# Substitutions in a minibinder against acylphosphatase

The surface covered by the binder lay along a helix of bacterial acylphosphatase and extended onto neighbouring strands and a loop. Its middle was largely nonpolar, with charged residues around the edges. The binder was a helical miniprotein of 65 residues. All structures and binding changes described here were computed, not measured.

Target sequence: MFARKSRDEVEGGGAAASDAAGGDTRRIHVRFVGQVQGVGFRWTSQRVAFDLGLTGWVRNEPDGSVSMELQGPSEAVATFFTRLLESYRRFPISYTIDSKEDIPPMPGETEFSVRF

Starting binder sequence: MSKEDKRRIKKYTKKYKKEVKKYKKKGYSKNEIGRLAYAFAWGLFDTNSPAYIEFVKLILELIKQ

A model of the two together, with the target as the first chain:
Amino acid sequence: MFARKSRDEVEGGGAAASDAAGGDTRRIHVRFVGQVQGVGFRWTSQRVAFDLGLTGWVRNEPDGSVSMELQGPSEAVATFFTRLLESYRRFPISYTIDSKEDIPPMPGETEFSVRF
Amino acid sequence: MSKEDKRRIKKYTKKYKKEVKKYKKKGYSKNEIGRLAYAFAWGLFDTNSPAYIEFVKLILELIKQ
């Protein structure tokens, strides 16, 4: 595990390769660890994703972490993380991102859903 | 650092410059804007890459202005 939960900021890897494509869609899998369950995180993520036109899903995991897949234009994917922090400006939460991986895009996906 | 990385750094530095102005007008502190910059950079680049380091350096300089 690389990141620490004591920071308000997200930390993790980049998406350098996907920005070069004419089709600017990338998909990432992300695992959030820390104060991420019981704080409206899934609901906030869904709202932010909807506002940015991103698709994918978010799920609480039994170990207290949150798993997410997020798909859309590279810029919108990056903006998601800033909007997530903005959403918690007045009620800060502490989390780290345990992993971030680029995965193949899923054609035809039209929504960002909460999974159980 | 690759040509693609240099191109992305230039593109997104220019774009985030607009965001810094917007956040300052909204009353965000330099520390708050810095935290948002790291989140944005994290979403664009591999944090182990020279591109991430260079991008963050450039954005933090913009925030100081």

At the start, the binder's second helix laid L36, A39, F40 and L44 against the target helix, while its first helix reached target E75 and E86. Each trial made one substitution in the running best, initially this starting design.

Trial 1. F40Y added a hydroxyl to a second-helix ring that rested on target A78, T79 and T82. Here the substitution kept predicted binding steady. The pose shifted and the ring left T79, while binder E19 and Y23 gained polar contacts with target R83, perhaps offsetting the loss.

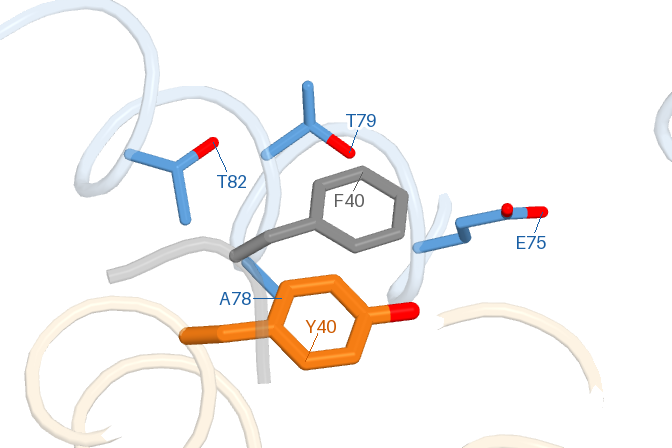
F40Y near target E75, A78, T79 and T82, with the old side chain gray, the new one orange and target residues blue. In every panel, a dashed line is a polar contact in that particular model; the text follows the consensus of the predictions, so the two can differ.

Trial 2. L44I moved the branch point of a second-helix leucine that touched target A78. Predicted binding by this variant trailed that of the running best. No reliable pose emerged, so poor tolerance of branching near the backbone was only a possible explanation.

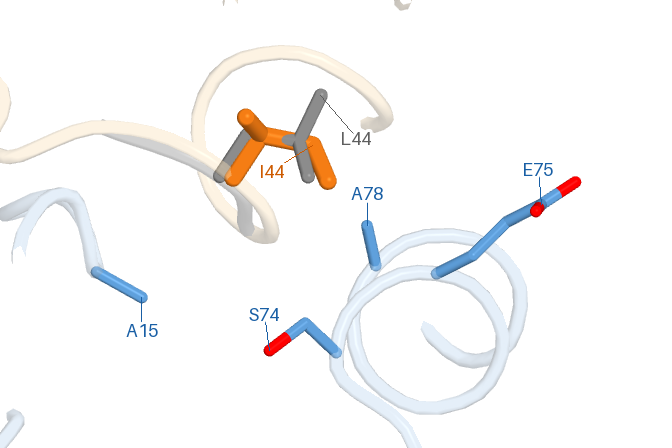
L44I laid onto the earlier design's pose, near target S74, E75 and A78.

Trial 3. F40M replaced the ring lying on target A78, T79 and T82 with a flexible chain. The variant was dropped, as it was predicted to bind worse. Its placement was uncertain; methionine may have supported the interface less well than a rigid ring.

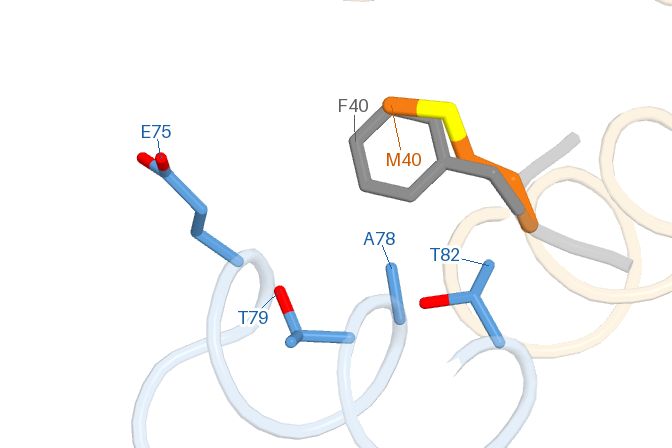
F40M with target E75, A78, T79 and T82.

Trial 4. R35E reversed the charge of a second-helix residue that only grazed target L85. According to the prediction, the variant bound worse than the running best. It had no dependable pose, and the faint original contact did not explain the loss.

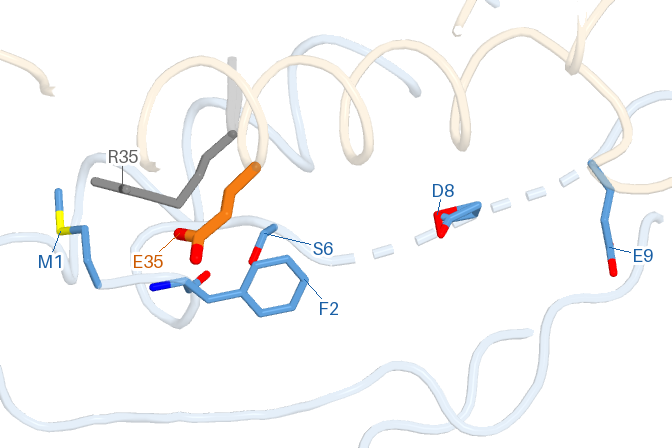
R35E with target M1, F2, S6, D8 and E9.

Trial 5. K11N put a short amide in place of a first-helix lysine that had no lasting target contact. Here computed binding held steady. Asparagine found no partner either, consistent with a position outside the interface.

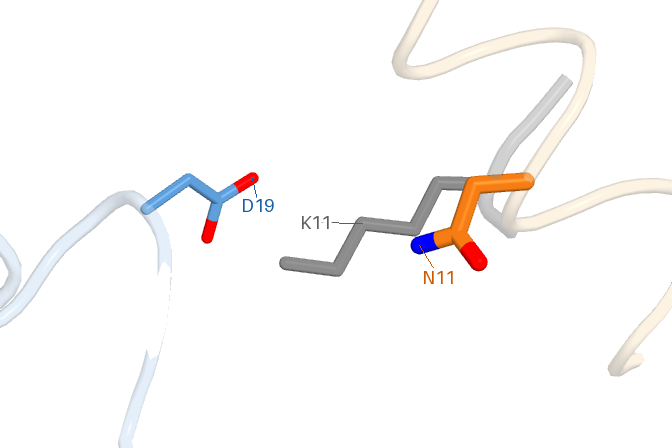
K11N with target D19.

Trial 6. E32Q neutralized a second-helix glutamate that formed a salt bridge with target R89. Predicted binding fell short of the running best. The variant could not be placed reliably, but glutamine cannot form a salt bridge, which suggested that the charge mattered.

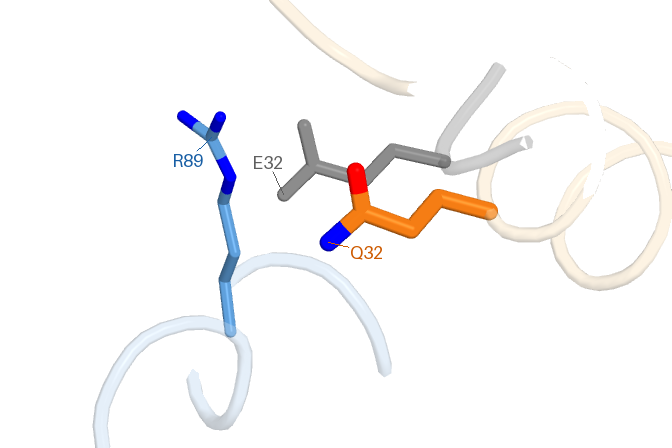
E32Q with target R89.

Trial 7. W42Y shrank a second-helix aromatic that lay against target F81, I97 and K100 and made a backbone hydrogen bond to K100. The variant brought no predicted gain or loss. The pose moved, yet tyrosine kept all these contacts, so a single ring appeared sufficient.

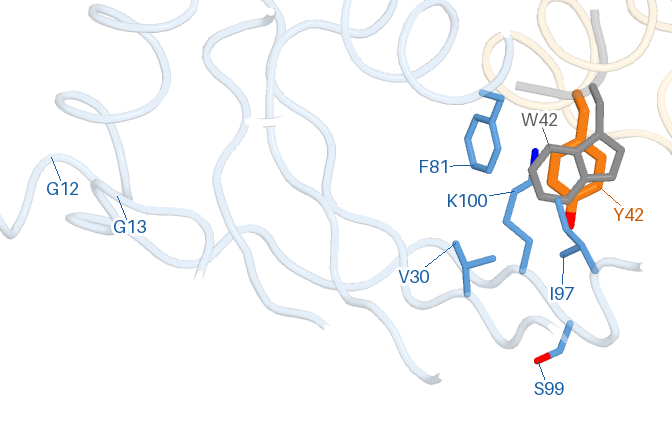
W42Y with target V30, F81, I97 and K100.

Trial 8. R35Y put an aromatic ring where arginine had brushed target L85. According to the prediction, this variant bound worse than the running best. As with glutamate, no trustworthy pose resulted; both substitutions had removed a positive charge, a possible common cause.

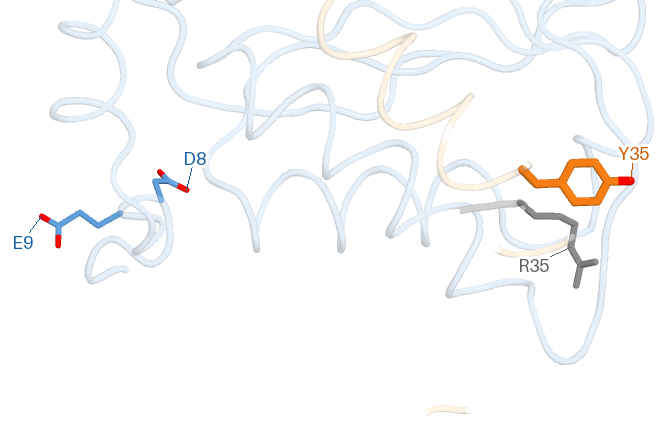
R35Y with target D8 and E9.

Trial 9. R35K exchanged the same arginine, lightly touching target L85, for lysine. Here modelled binding stayed about level, and the starting design remained the running best. Lysine still skimmed L85 in a shifted pose, supporting the idea that charge mattered more than packing at this position.

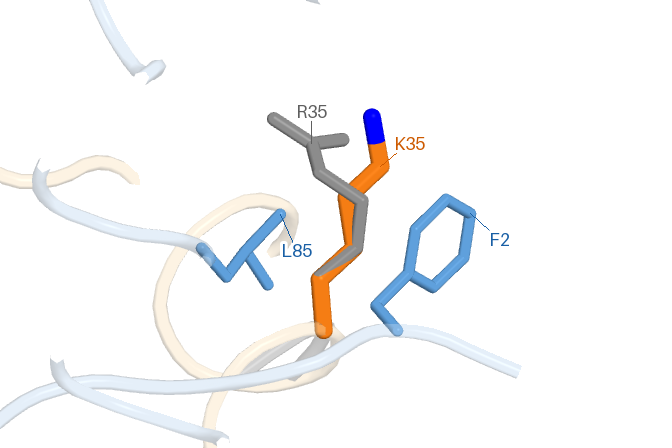
R35K with target F2 and L85, the old binder laid onto the new pose.

Trial 10. W42F put phenylalanine in place of the tryptophan against target F81, I97 and K100. Predicted binding surpassed that of the running best, and the substitution was carried forward. The contacts, including the backbone hydrogen bond, were unchanged and did not explain the gain. Possibly this patch suited a small, wholly nonpolar ring better than tryptophan or tyrosine.

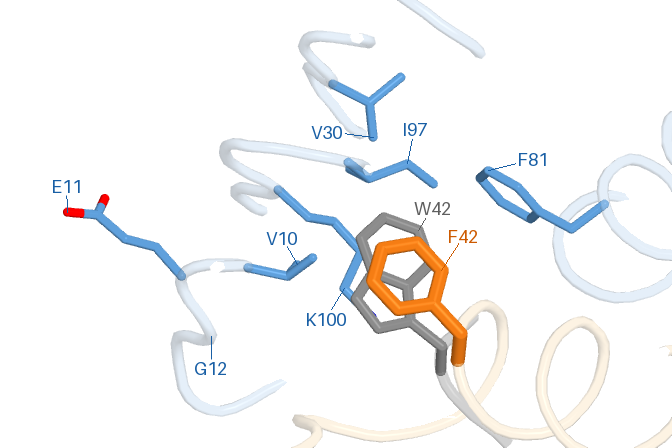
W42F with target V30, F81, I97 and K100.

Trial 11. E19R reversed the charge of a first-helix residue with no stable target contact. The variant was a keeper, predicted to bind far better, and became the running best. Arginine formed a salt bridge with target E75, hydrogen-bonded to T79 and T82, and lay against T79. Binder F40 lost its T79 contact, and binder K22 no longer sat near the like-charged target R83. The gain probably came from a long, positive side chain serving an acid and neighbouring hydroxyls at once.

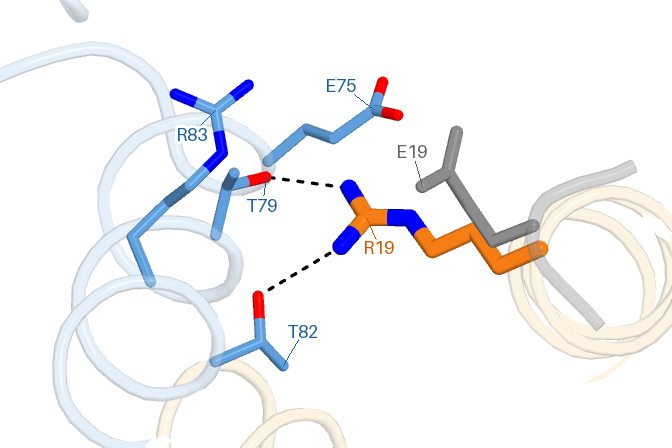
E19R with target E75, T79, T82 and R83.

Trial 12. L36W enlarged a second-helix leucine seated on target T82 and L85. According to the prediction, the variant bound far worse than the running best. Tryptophan contacted target L85, E86 and R89, and binder Y28 gained a hydrogen bond to E86. However, binder Y23 lost its hold on E86, and binder R19 its hydrogen bond to T82. The bulk probably disturbed these neighbours.

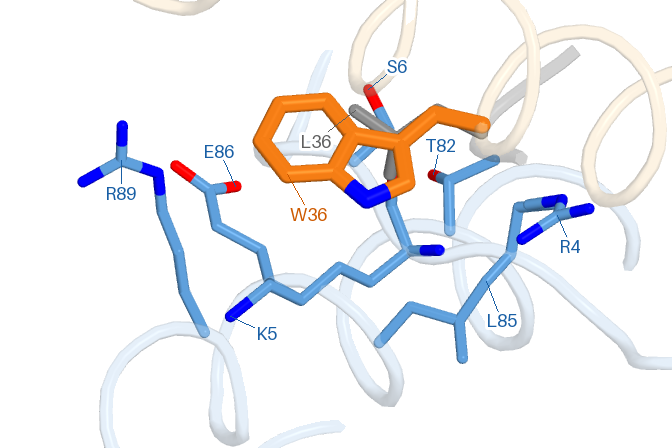
L36W with target T82, L85, E86 and R89.

Trial 13. R19Q replaced the arginine engaging target E75, T79 and T82 with a shorter, neutral residue. Here predicted binding fell sharply. Glutamine, like the original glutamate, made no lasting contact, suggesting that polarity without arginine's reach and charge was not enough.

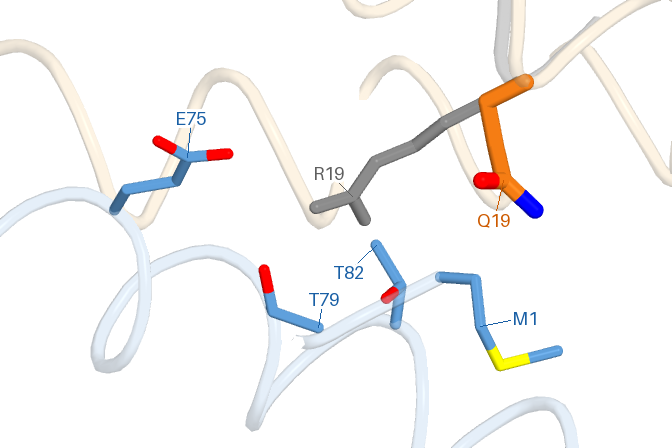
R19Q with target E75, T79 and T82.

Trial 14. F42W restored tryptophan where phenylalanine touched target F81, I97 and K100, now with binder R19 present. Computed binding trailed far behind that of the running best. Tryptophan kept those contacts and added target V30, so lost contacts were not the explanation. The direction agreed with trial 10: touching more residues need not mean fitting better.

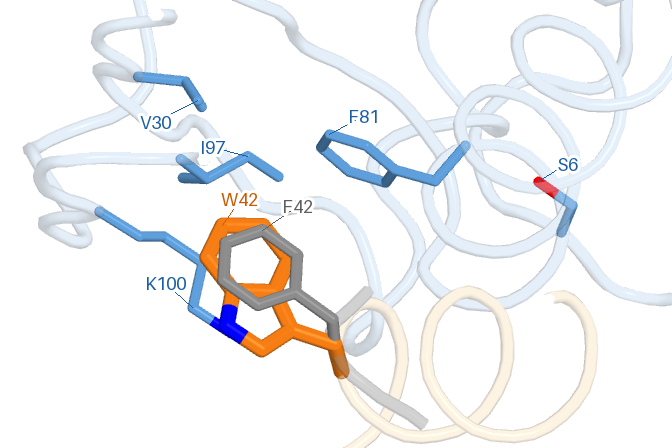
F42W with target V30, F81, I97 and K100.

Trial 15. Y12N swapped a first-helix ring resting on target E75 for a small amide. The variant was dropped, with far worse predicted binding. Asparagine hardly reached E75, and a new backbone hydrogen bond from binder L44 to target R26 evidently did not compensate. The ring may have helped hold E75 beside binder K15 and R19.

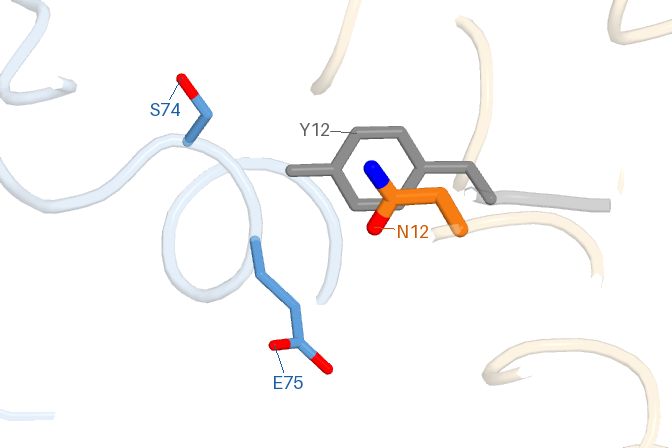
Y12N with target S74 and E75.

Trial 16. F40L put leucine in place of the ring covering target A78 and T82. According to the prediction, the variant bound worse than the running best. Leucine kept both contacts, but binder L44 lost touch with target S74. Together with the tyrosine and methionine results, this suggested a preference for aromatic shape.

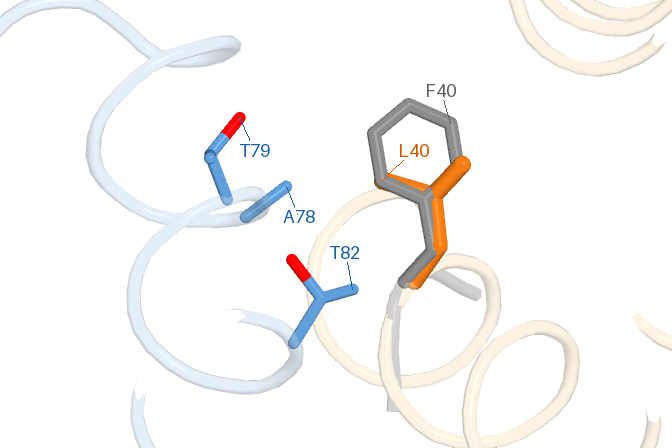
F40L with target A78, T79 and T82.

Trial 17. L44A trimmed the leucine lying against target S74 and A78. Here the substitution lowered predicted binding. Alanine only grazed target R26 and A78, and binder R19 lost its hydrogen bond to target T82, although binder F40 regained target T79. Since isoleucine had also fared worse, both the size and shape of leucine seemed to matter.

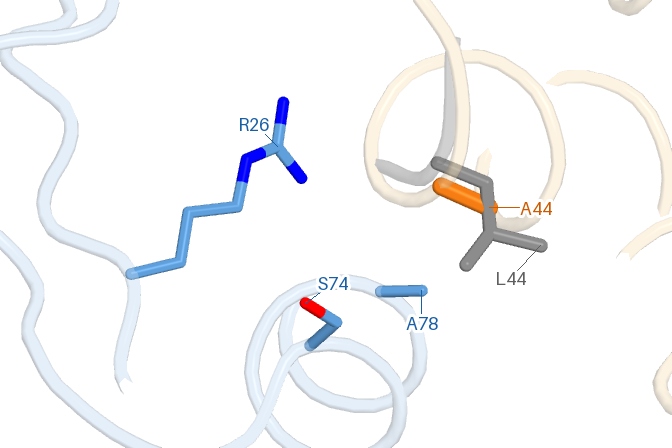
L44A with target R26, S74 and A78.

Trial 18. Y28R placed a positive charge in the binder's loop, where tyrosine leaned on target R89. Predicted binding fell far below that of the running best. Arginine formed a salt bridge with target E86 but lay against the like-charged R89. Binder Y23 lost its E86 contacts, and binder R19 its hydrogen bond to target T82. Repulsion and these losses probably outweighed the new bridge.

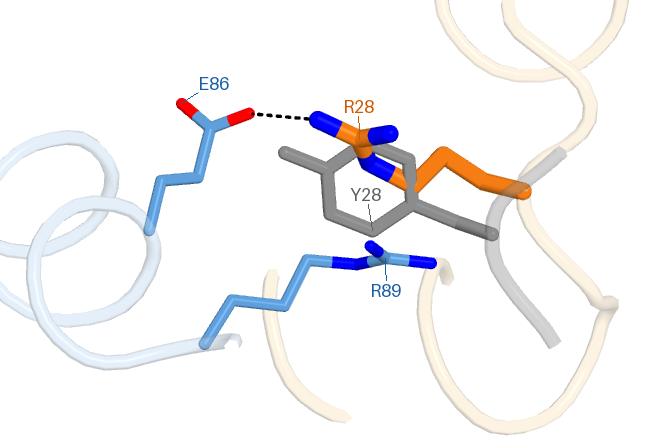
Y28R with target E86 and R89.

The overall best design carried W42F and E19R. It was predicted to bind far better than the start, with a confidently modelled interface.

Final binder sequence: MSKEDKRRIKKYTKKYKKRVKKYKKKGYSKNEIGRLAYAFAFGLFDTNSPAYIEFVKLILELIKQ

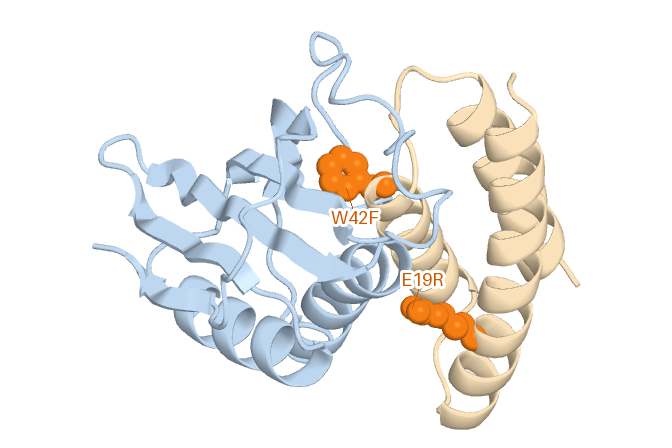
The final complex, with the target pale blue, the binder pale orange and the side chains that differ from the start as orange spheres.

At this target's nonpolar centre, the predictions favored closely fitted binder side chains: leucine at 36 and 44, an aromatic ring at 40, and phenylalanine at 42 against target F81, I97 and K100. Beside that centre, they strongly favored arginine at 19, linking target E75, T79 and T82, with binder Y12 also resting on E75. At the other end, they favored keeping binder Y23 on target E86, and binder Y28 and negatively charged E32 on target R89. Binder position 35 appeared to need a positive charge despite little contact.

The predictions argued against tryptophan at 36 or 42, small replacements at 12 or 44, and a positive charge at 28. A new contact tended not to pay when it came at the cost of the hydrogen bonds made by binder R19 and Y23.